User: How can a small helical binder cover a site where greasy leucine, isoleucine and valine side chains lie among polar groups that are costly to bury without a partner? The target is a CopG family transcriptional regulator from Photobacterium.

Target sequence: MATKLRRLLVSLPPDVDAALARFSEVTGTPQSKFVVDCLRQNVNTLNTISDAVEAAREGDSKKSTDLLNRAIGEALTSAMSETEHFDSDSESES

Starting minibinder, 64 residues: SMGERILAALLLVKIAAKEIAMTLKRMKEAPDDEEEMERLERRLRRATRNYNRAGDMLKRIVLQ

Co-folded model of the target and the binder:
């Protein structure tokens, strides 16, 4: 069966290589699956930054700034969600 | 390259954002220890400064 997905060749620094190999061995997760899942988590950010760069190149500084502020703010919202939503699920404890 | 600088700045934003979130969580769990609370407040101010600085860096890279 032929794959329709693009393949990307990357060179891994030794520390990254070792950590990825160990994680894969311990958890049973294929290395390529882990890498793709990490990239998938960043798709919206990559697109937002790309749009901001394009807007800046077109001279639309306001649009570019608005897109960059969105990406910056989403980083904080995500961090807060990951660390505080247990409490939020309780909402100052129910 | 511009791409590398963007990625570095974005990583710094994410690191600082995580530090803010973790520090706020620890302050919410704060014990009676006033010295620890003061250390957490300083940590929060530093993390917030780093977050703003990294965000400004990202904007300068893209908008220059």
């Amino acid at each position: 069966m032929a794959t329709k997905l693009r393949r990307l060749l990357v060179s891994l620094p030794p520390d990254v290589d070792a950590a990825l190999a160990r994680f894969s061995e311990v958890t049973g997760t294929p290395q390529s699956k882990f890498v793709v899942d990490c990239l998938r988590q960043n798709v919206n950010t990559l697109n937002t930054i790309s749009d901001a760069v394009e807007a800046a190149r077109e001279g639309d500084s306001k649009k570019s700034t608005d897109l960059l502020n969105r990406a910056i703010g989403e980083a904080l919202t995500s961090a807060m969600s990951e660390t505080e939503h247990f409490d939020s699920d309780s909402e100052s404890e129910s | 390259s511009m791409g590398e600088r963007i990625l570095a700045a974005l990583l710094l934003v994410k690191i600082a954002a995580k530090e803010i979130a973790m520090t706020l969580k620890r302050m919410k769990e704060a014990p009676d220890d006033e010295e620890e609370m003061e250390r957490l407040e300083r940590r929060l101010r530093r993390a917030t400064r780093n977050y703003n600085r990294a965000g400004d860096m990202l904007k300068r890279i893209v908008l220059q």

Advisor: It has to match both shape and chemistry. All structures and binding changes here are computed predictions, not observations. Each step edits the template, meaning the best binder so far.

User: Would you expect K to Y at position 18 with L to W at position 58 to help engagement?

Advisor: No, they should hinder it greatly. In the template, K18 on helix 1 grazes target A79 and E82, while L58 on helix 2 rests against target L68 and I72. The variant has no reliable placement, so contacts cannot assign blame.

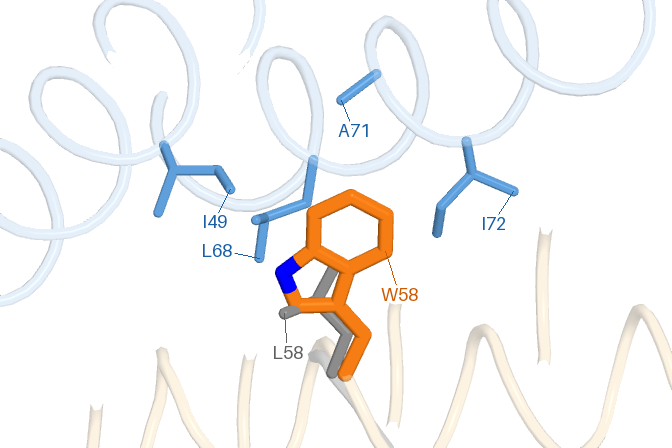
L to W at position 58, old side chain gray and new orange, with target I49, L68, A71 and I72 in blue. These views use one predicted model apiece and draw its polar contacts as dashes; the text follows the consensus of the predictions, so the two can differ.

User: Any binding benefit from K to R at position 18, M to L at position 22 and G to H at position 55?

Advisor: None, they are a large predicted liability. All three original residues only brush the target, and the variant cannot be placed convincingly. Histidine may crowd target I72, though that edit is not isolated.

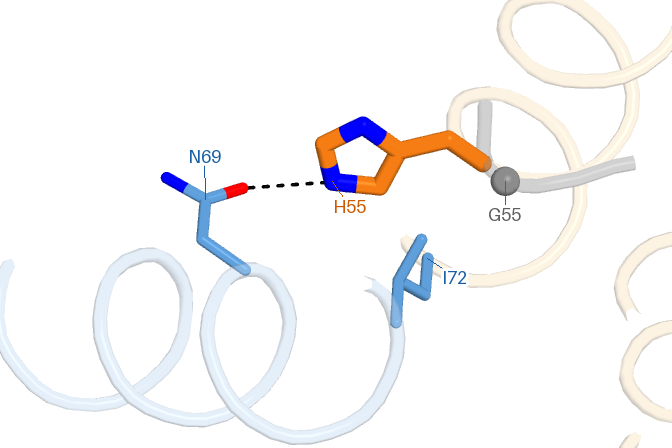
G to H at position 55, with target N69 and I72.

User: Would G to S at position 55 with L to I at position 63 improve our hit?

Advisor: No, the predicted change is lateral, so the template stays. S55 meets target I72, and position 63 trades target S61 for S64, T65 and L68, while binder A21 loses target T83.

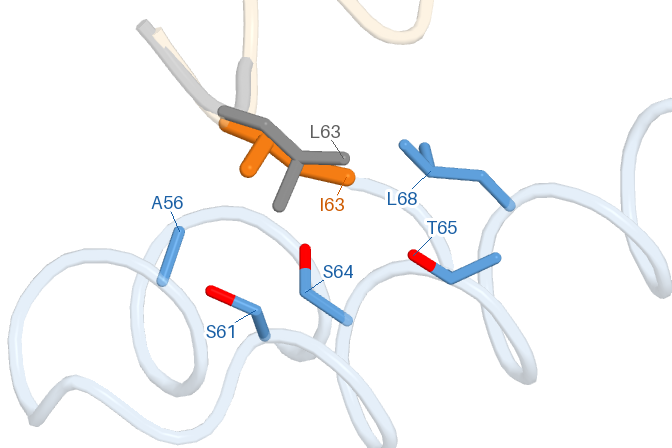
L to I at position 63, with target S61, S64, T65 and L68.

User: True or false: A to P at position 17 with L to A at position 58 changes binding very little.

Advisor: False; predicted binding deteriorates sharply. A17 normally lies against target A75 and L76, but no dependable complex emerges now. Proline may disrupt helix 1, and alanine may leave target L68 and I72 uncovered.

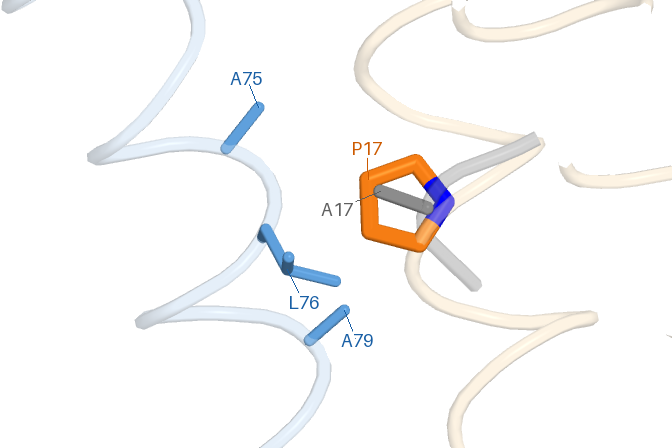
A to P at position 17, laid onto the template's pose, with target A75, L76 and A79.

User: Should I to Y at position 6 with Y to L at position 51 help engagement?

Advisor: No, they should hinder it severely. Position 6 keeps target I49. L51 still reaches target I72 but loses tyrosine's hydrogen bond to that backbone and its contact with target L76, plausibly the costlier change.

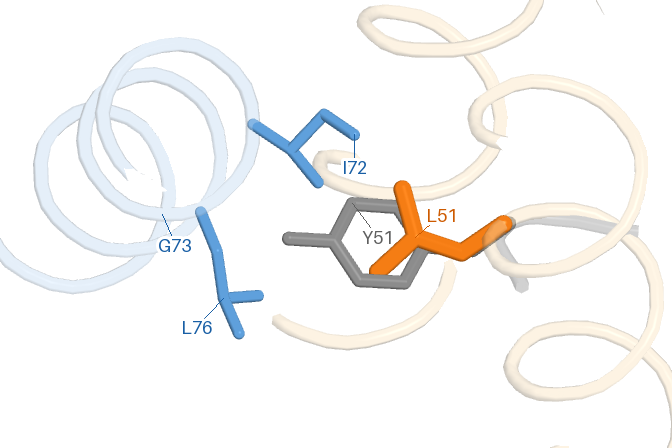
Y to L at position 51, with target I72, G73 and L76.

User: Any benefit from L to F at position 10 with M to R at position 57?

Advisor: Yes, a predicted benefit, and both enter the template. Where L10 meets target T45, F10 also reaches I49 and A71. Position 57 has no lasting contact either way, which suggests, without proving, that the broader ring is responsible.

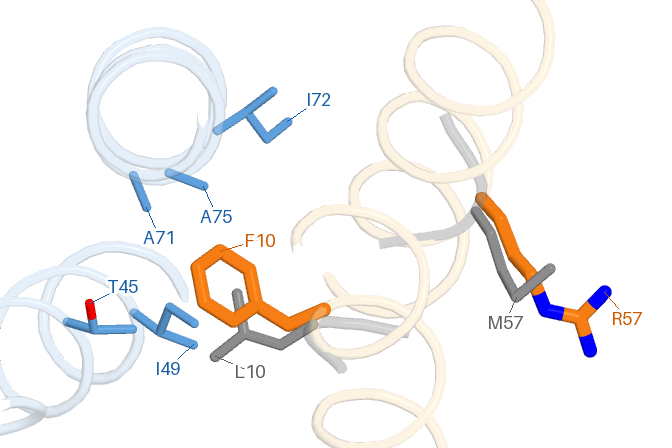
L to F at position 10 and M to R at position 57, with target T45, I49 and A71.

User: Would adopting A to I at position 21 and G to W at position 55 improve our hit?

Advisor: No, it is a major predicted setback. Position 21 trades target A79 and M80 for L76, and W55 spreads across target T65, L68, N69 and I72. The binder shifts, losing K14's hydrogen bond to target N42. The added bulk probably forces a poorer fit.

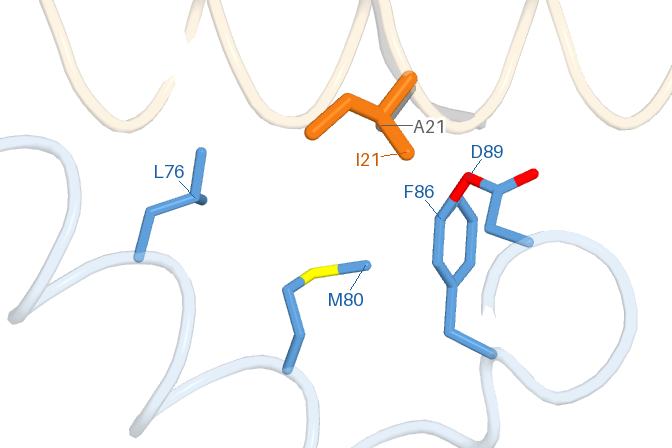
A to I at position 21, the old binder laid onto the new pose, with target L76, M80 and F86.

User: True or false: I to M at position 6, K to Q at position 14 and M to R at position 22 matter little.

Advisor: False; modelled binding deteriorates greatly. M6 firms up a faint contact with target V53, but Q14 loses the hydrogen bond to target N42, and R22 finds no steady partner. A new salt bridge from K18 to target E82 apparently cannot compensate.

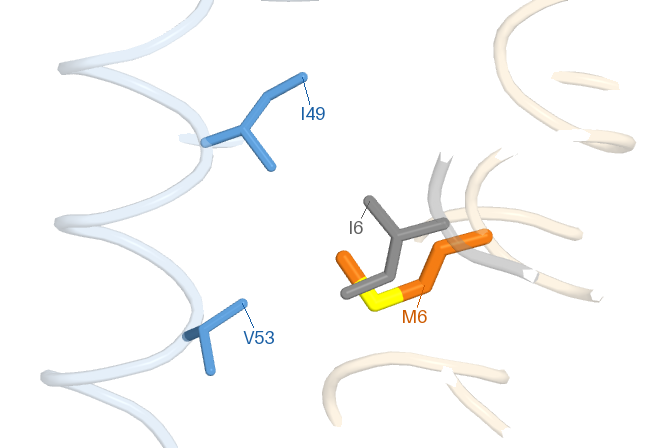
I to M at position 6, with target I49 and V53.

User: Would you expect K to N at position 25 with K to D at position 59 to help?

Advisor: No, engagement should suffer badly. N25 only skims target T83, while D59 loosens against target L68 and loses the hydrogen bond to target N69. Both replacements seem to lack lysine's reach.

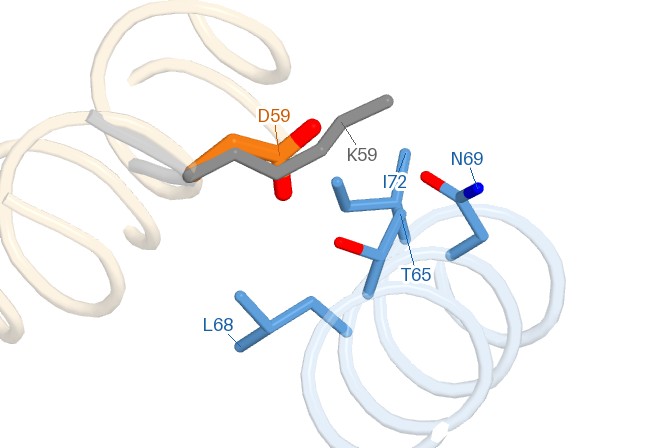
K to D at position 59, with target L68, N69 and I72.

User: Any benefit from V to N at position 13 with Y to F at position 51?

Advisor: None, they are a predicted liability. Polar N13 largely gives up valine's contact with target I72. F51 still covers target I72 and L76 but lacks the hydroxyl for the backbone hydrogen bond. Either loss could matter.

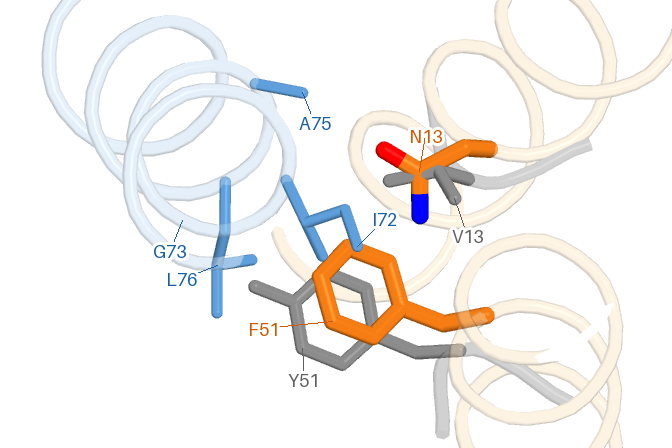
Y to F at position 51 and V to N at position 13, with target I72, A75 and L76.

User: Would swapping in K to Y at position 18 and K to L at position 59 improve our hit?

Advisor: No, a setback is predicted. Y18 settles against target A79 and hydrogen bonds to target E82. L59 meets target T65 and L68 but cannot hydrogen bond to N69. That loss, or binder E29 nearing the like charge of target D87, may outweigh the gains.

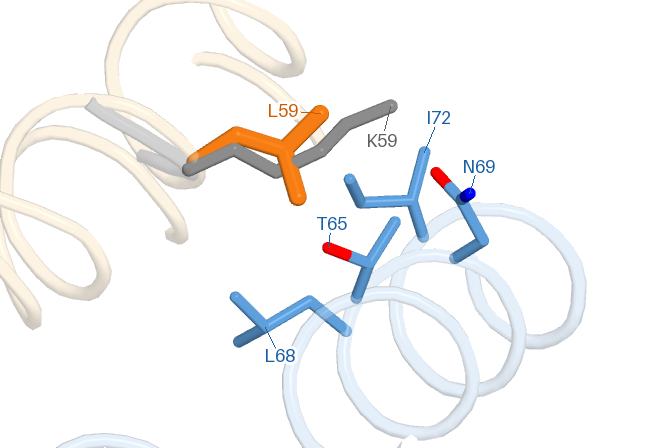
K to L at position 59, with target T65, L68 and N69.

User: True or false: A to L at position 17 with K to A at position 25 hardly changes binding.

Advisor: False; computed binding falls steeply. In the template, A17 nestles against target L76 and K25 against target T83, whereas the variant has no trustworthy arrangement. Leucine may be too large here, though trimming K25 could contribute.

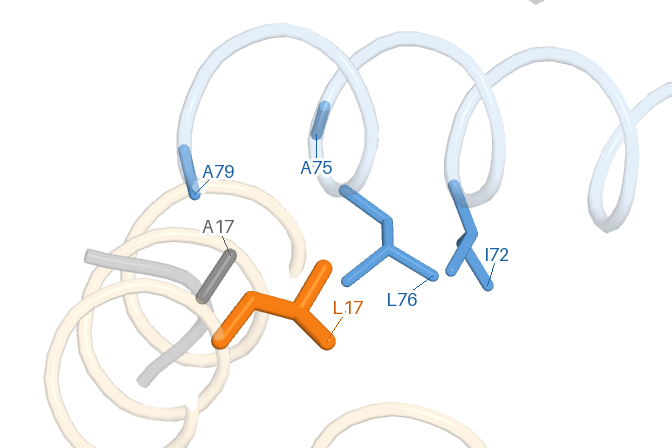
A to L at position 17, with target A75, L76 and A79.

User: Should I to M at position 6, V to I at position 13 and A to G at position 17 help engagement?

Advisor: Yes, they should help, and all three join the template. M6 engages target V53, while I13 and G17 sit more lightly on target I72 and L76, respectively. Elsewhere, A8 gains target P13 and V16, and F10 gains target N42. Glycine may let helix 1 reseat, but no edit earns sole credit.

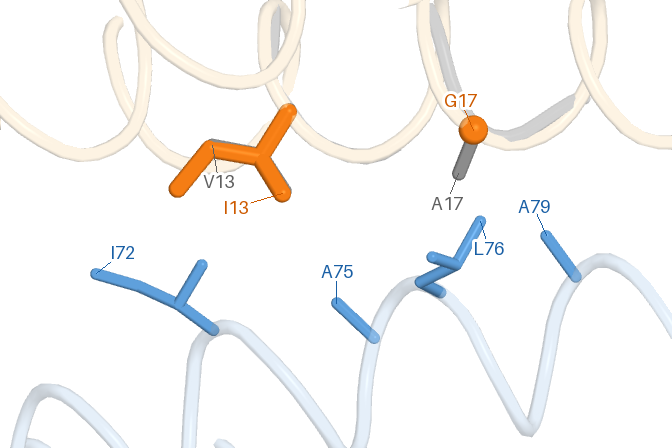
A to G at position 17 and V to I at position 13, the old binder laid onto the new pose, with target I72, A75 and L76.

User: Any benefit from Y to L at position 51 with R to L at position 57?

Advisor: None, they are a heavy predicted liability. L51 keeps target L76 but loses the backbone hydrogen bond to target I72. In this template R57 forms a salt bridge with target D15, which leucine cannot replace. Both losses probably count.

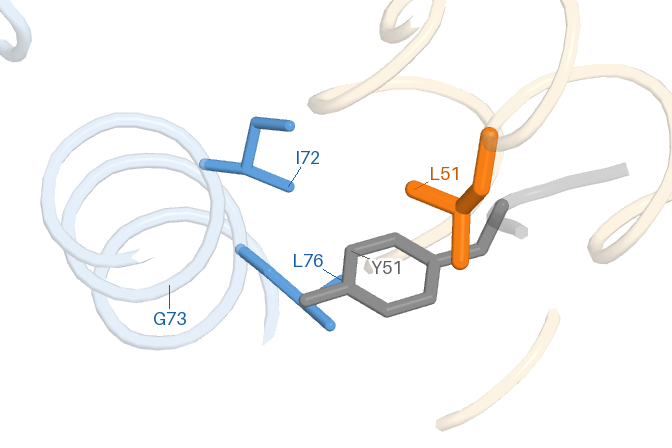
Y to L at position 51, with target I72, G73 and L76.

User: Would L to N at position 7 with L to I at position 11 improve our hit?

Advisor: No, a large setback is expected. L7 brushes target V10 and L39, and L11 sits against target V35 and C38; neither replacement holds a contact. Asparagine's polarity and isoleucine's branching near the backbone may both suit this greasy patch poorly.

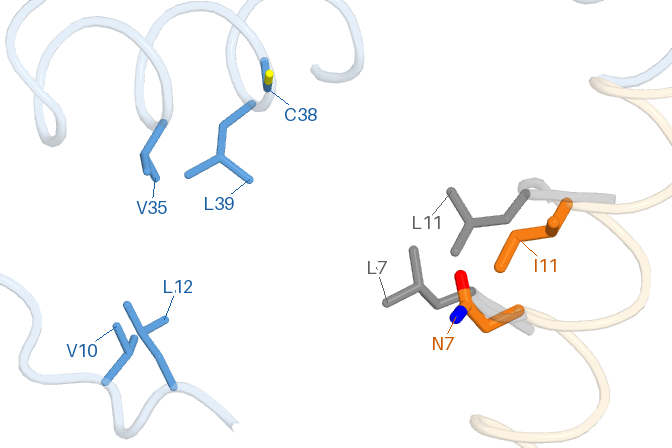
L to I at position 11 and L to N at position 7, with target V10, V35, C38 and L39.

User: True or false: K to Q at position 14 with L to I at position 63 changes binding very little.

Advisor: False; predicted binding improves, and both are kept. Q14 retains target C38 and a hydrogen bond to target A75's backbone, giving up target N42 and the salt bridge to target E82. I63 adds target T65 alongside L68. Each edit also appears in an earlier, discarded variant, so context seems to matter.

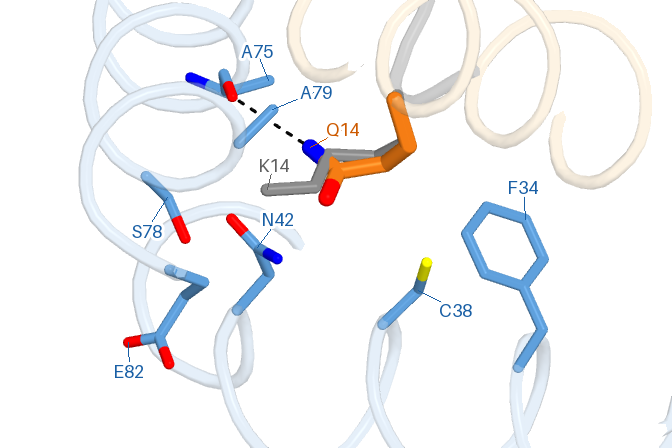
K to Q at position 14, with target C38, N42, A75 and E82.

User: Which design comes out best?

Advisor: This last template, predicted to bind far better than the start: SMGERMLAAFLLIQIAGKEIAMTLKRMKEAPDDEEEMERLERRLRRATRNYNRAGDRLKRIVIQ

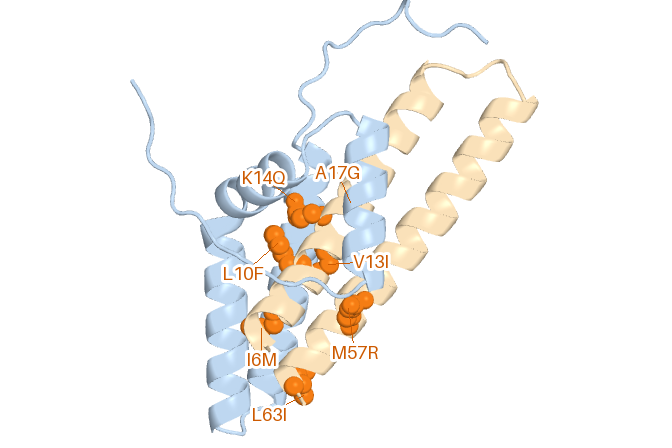
The final complex, target pale blue and binder pale orange, with side chains that differ from the start as orange spheres.

User: What does this target want from a binder?

Advisor: The predictions favor broad nonpolar coverage. On helix 1, M6 meets target V53, F10 and L11 gather around target C38, I13 covers target I72 and A75, and I15 and M22 reach target F23. On helix 2, L58, V62 and I63 surround target L68.

They also favor well-placed polar groups: Y51 and Q14 bonding to the backbones of target I72 and A75, K59 to target N69, and R57 pairing with target D15.

Because edits come in groups, the cautions are inferences: keep positions 17, 21 and 55 small, avoid proline in helix 1, retain leucine at 7, 11 and 58, and avoid trading the polar anchors at 51, 57 and 59 for purely greasy side chains.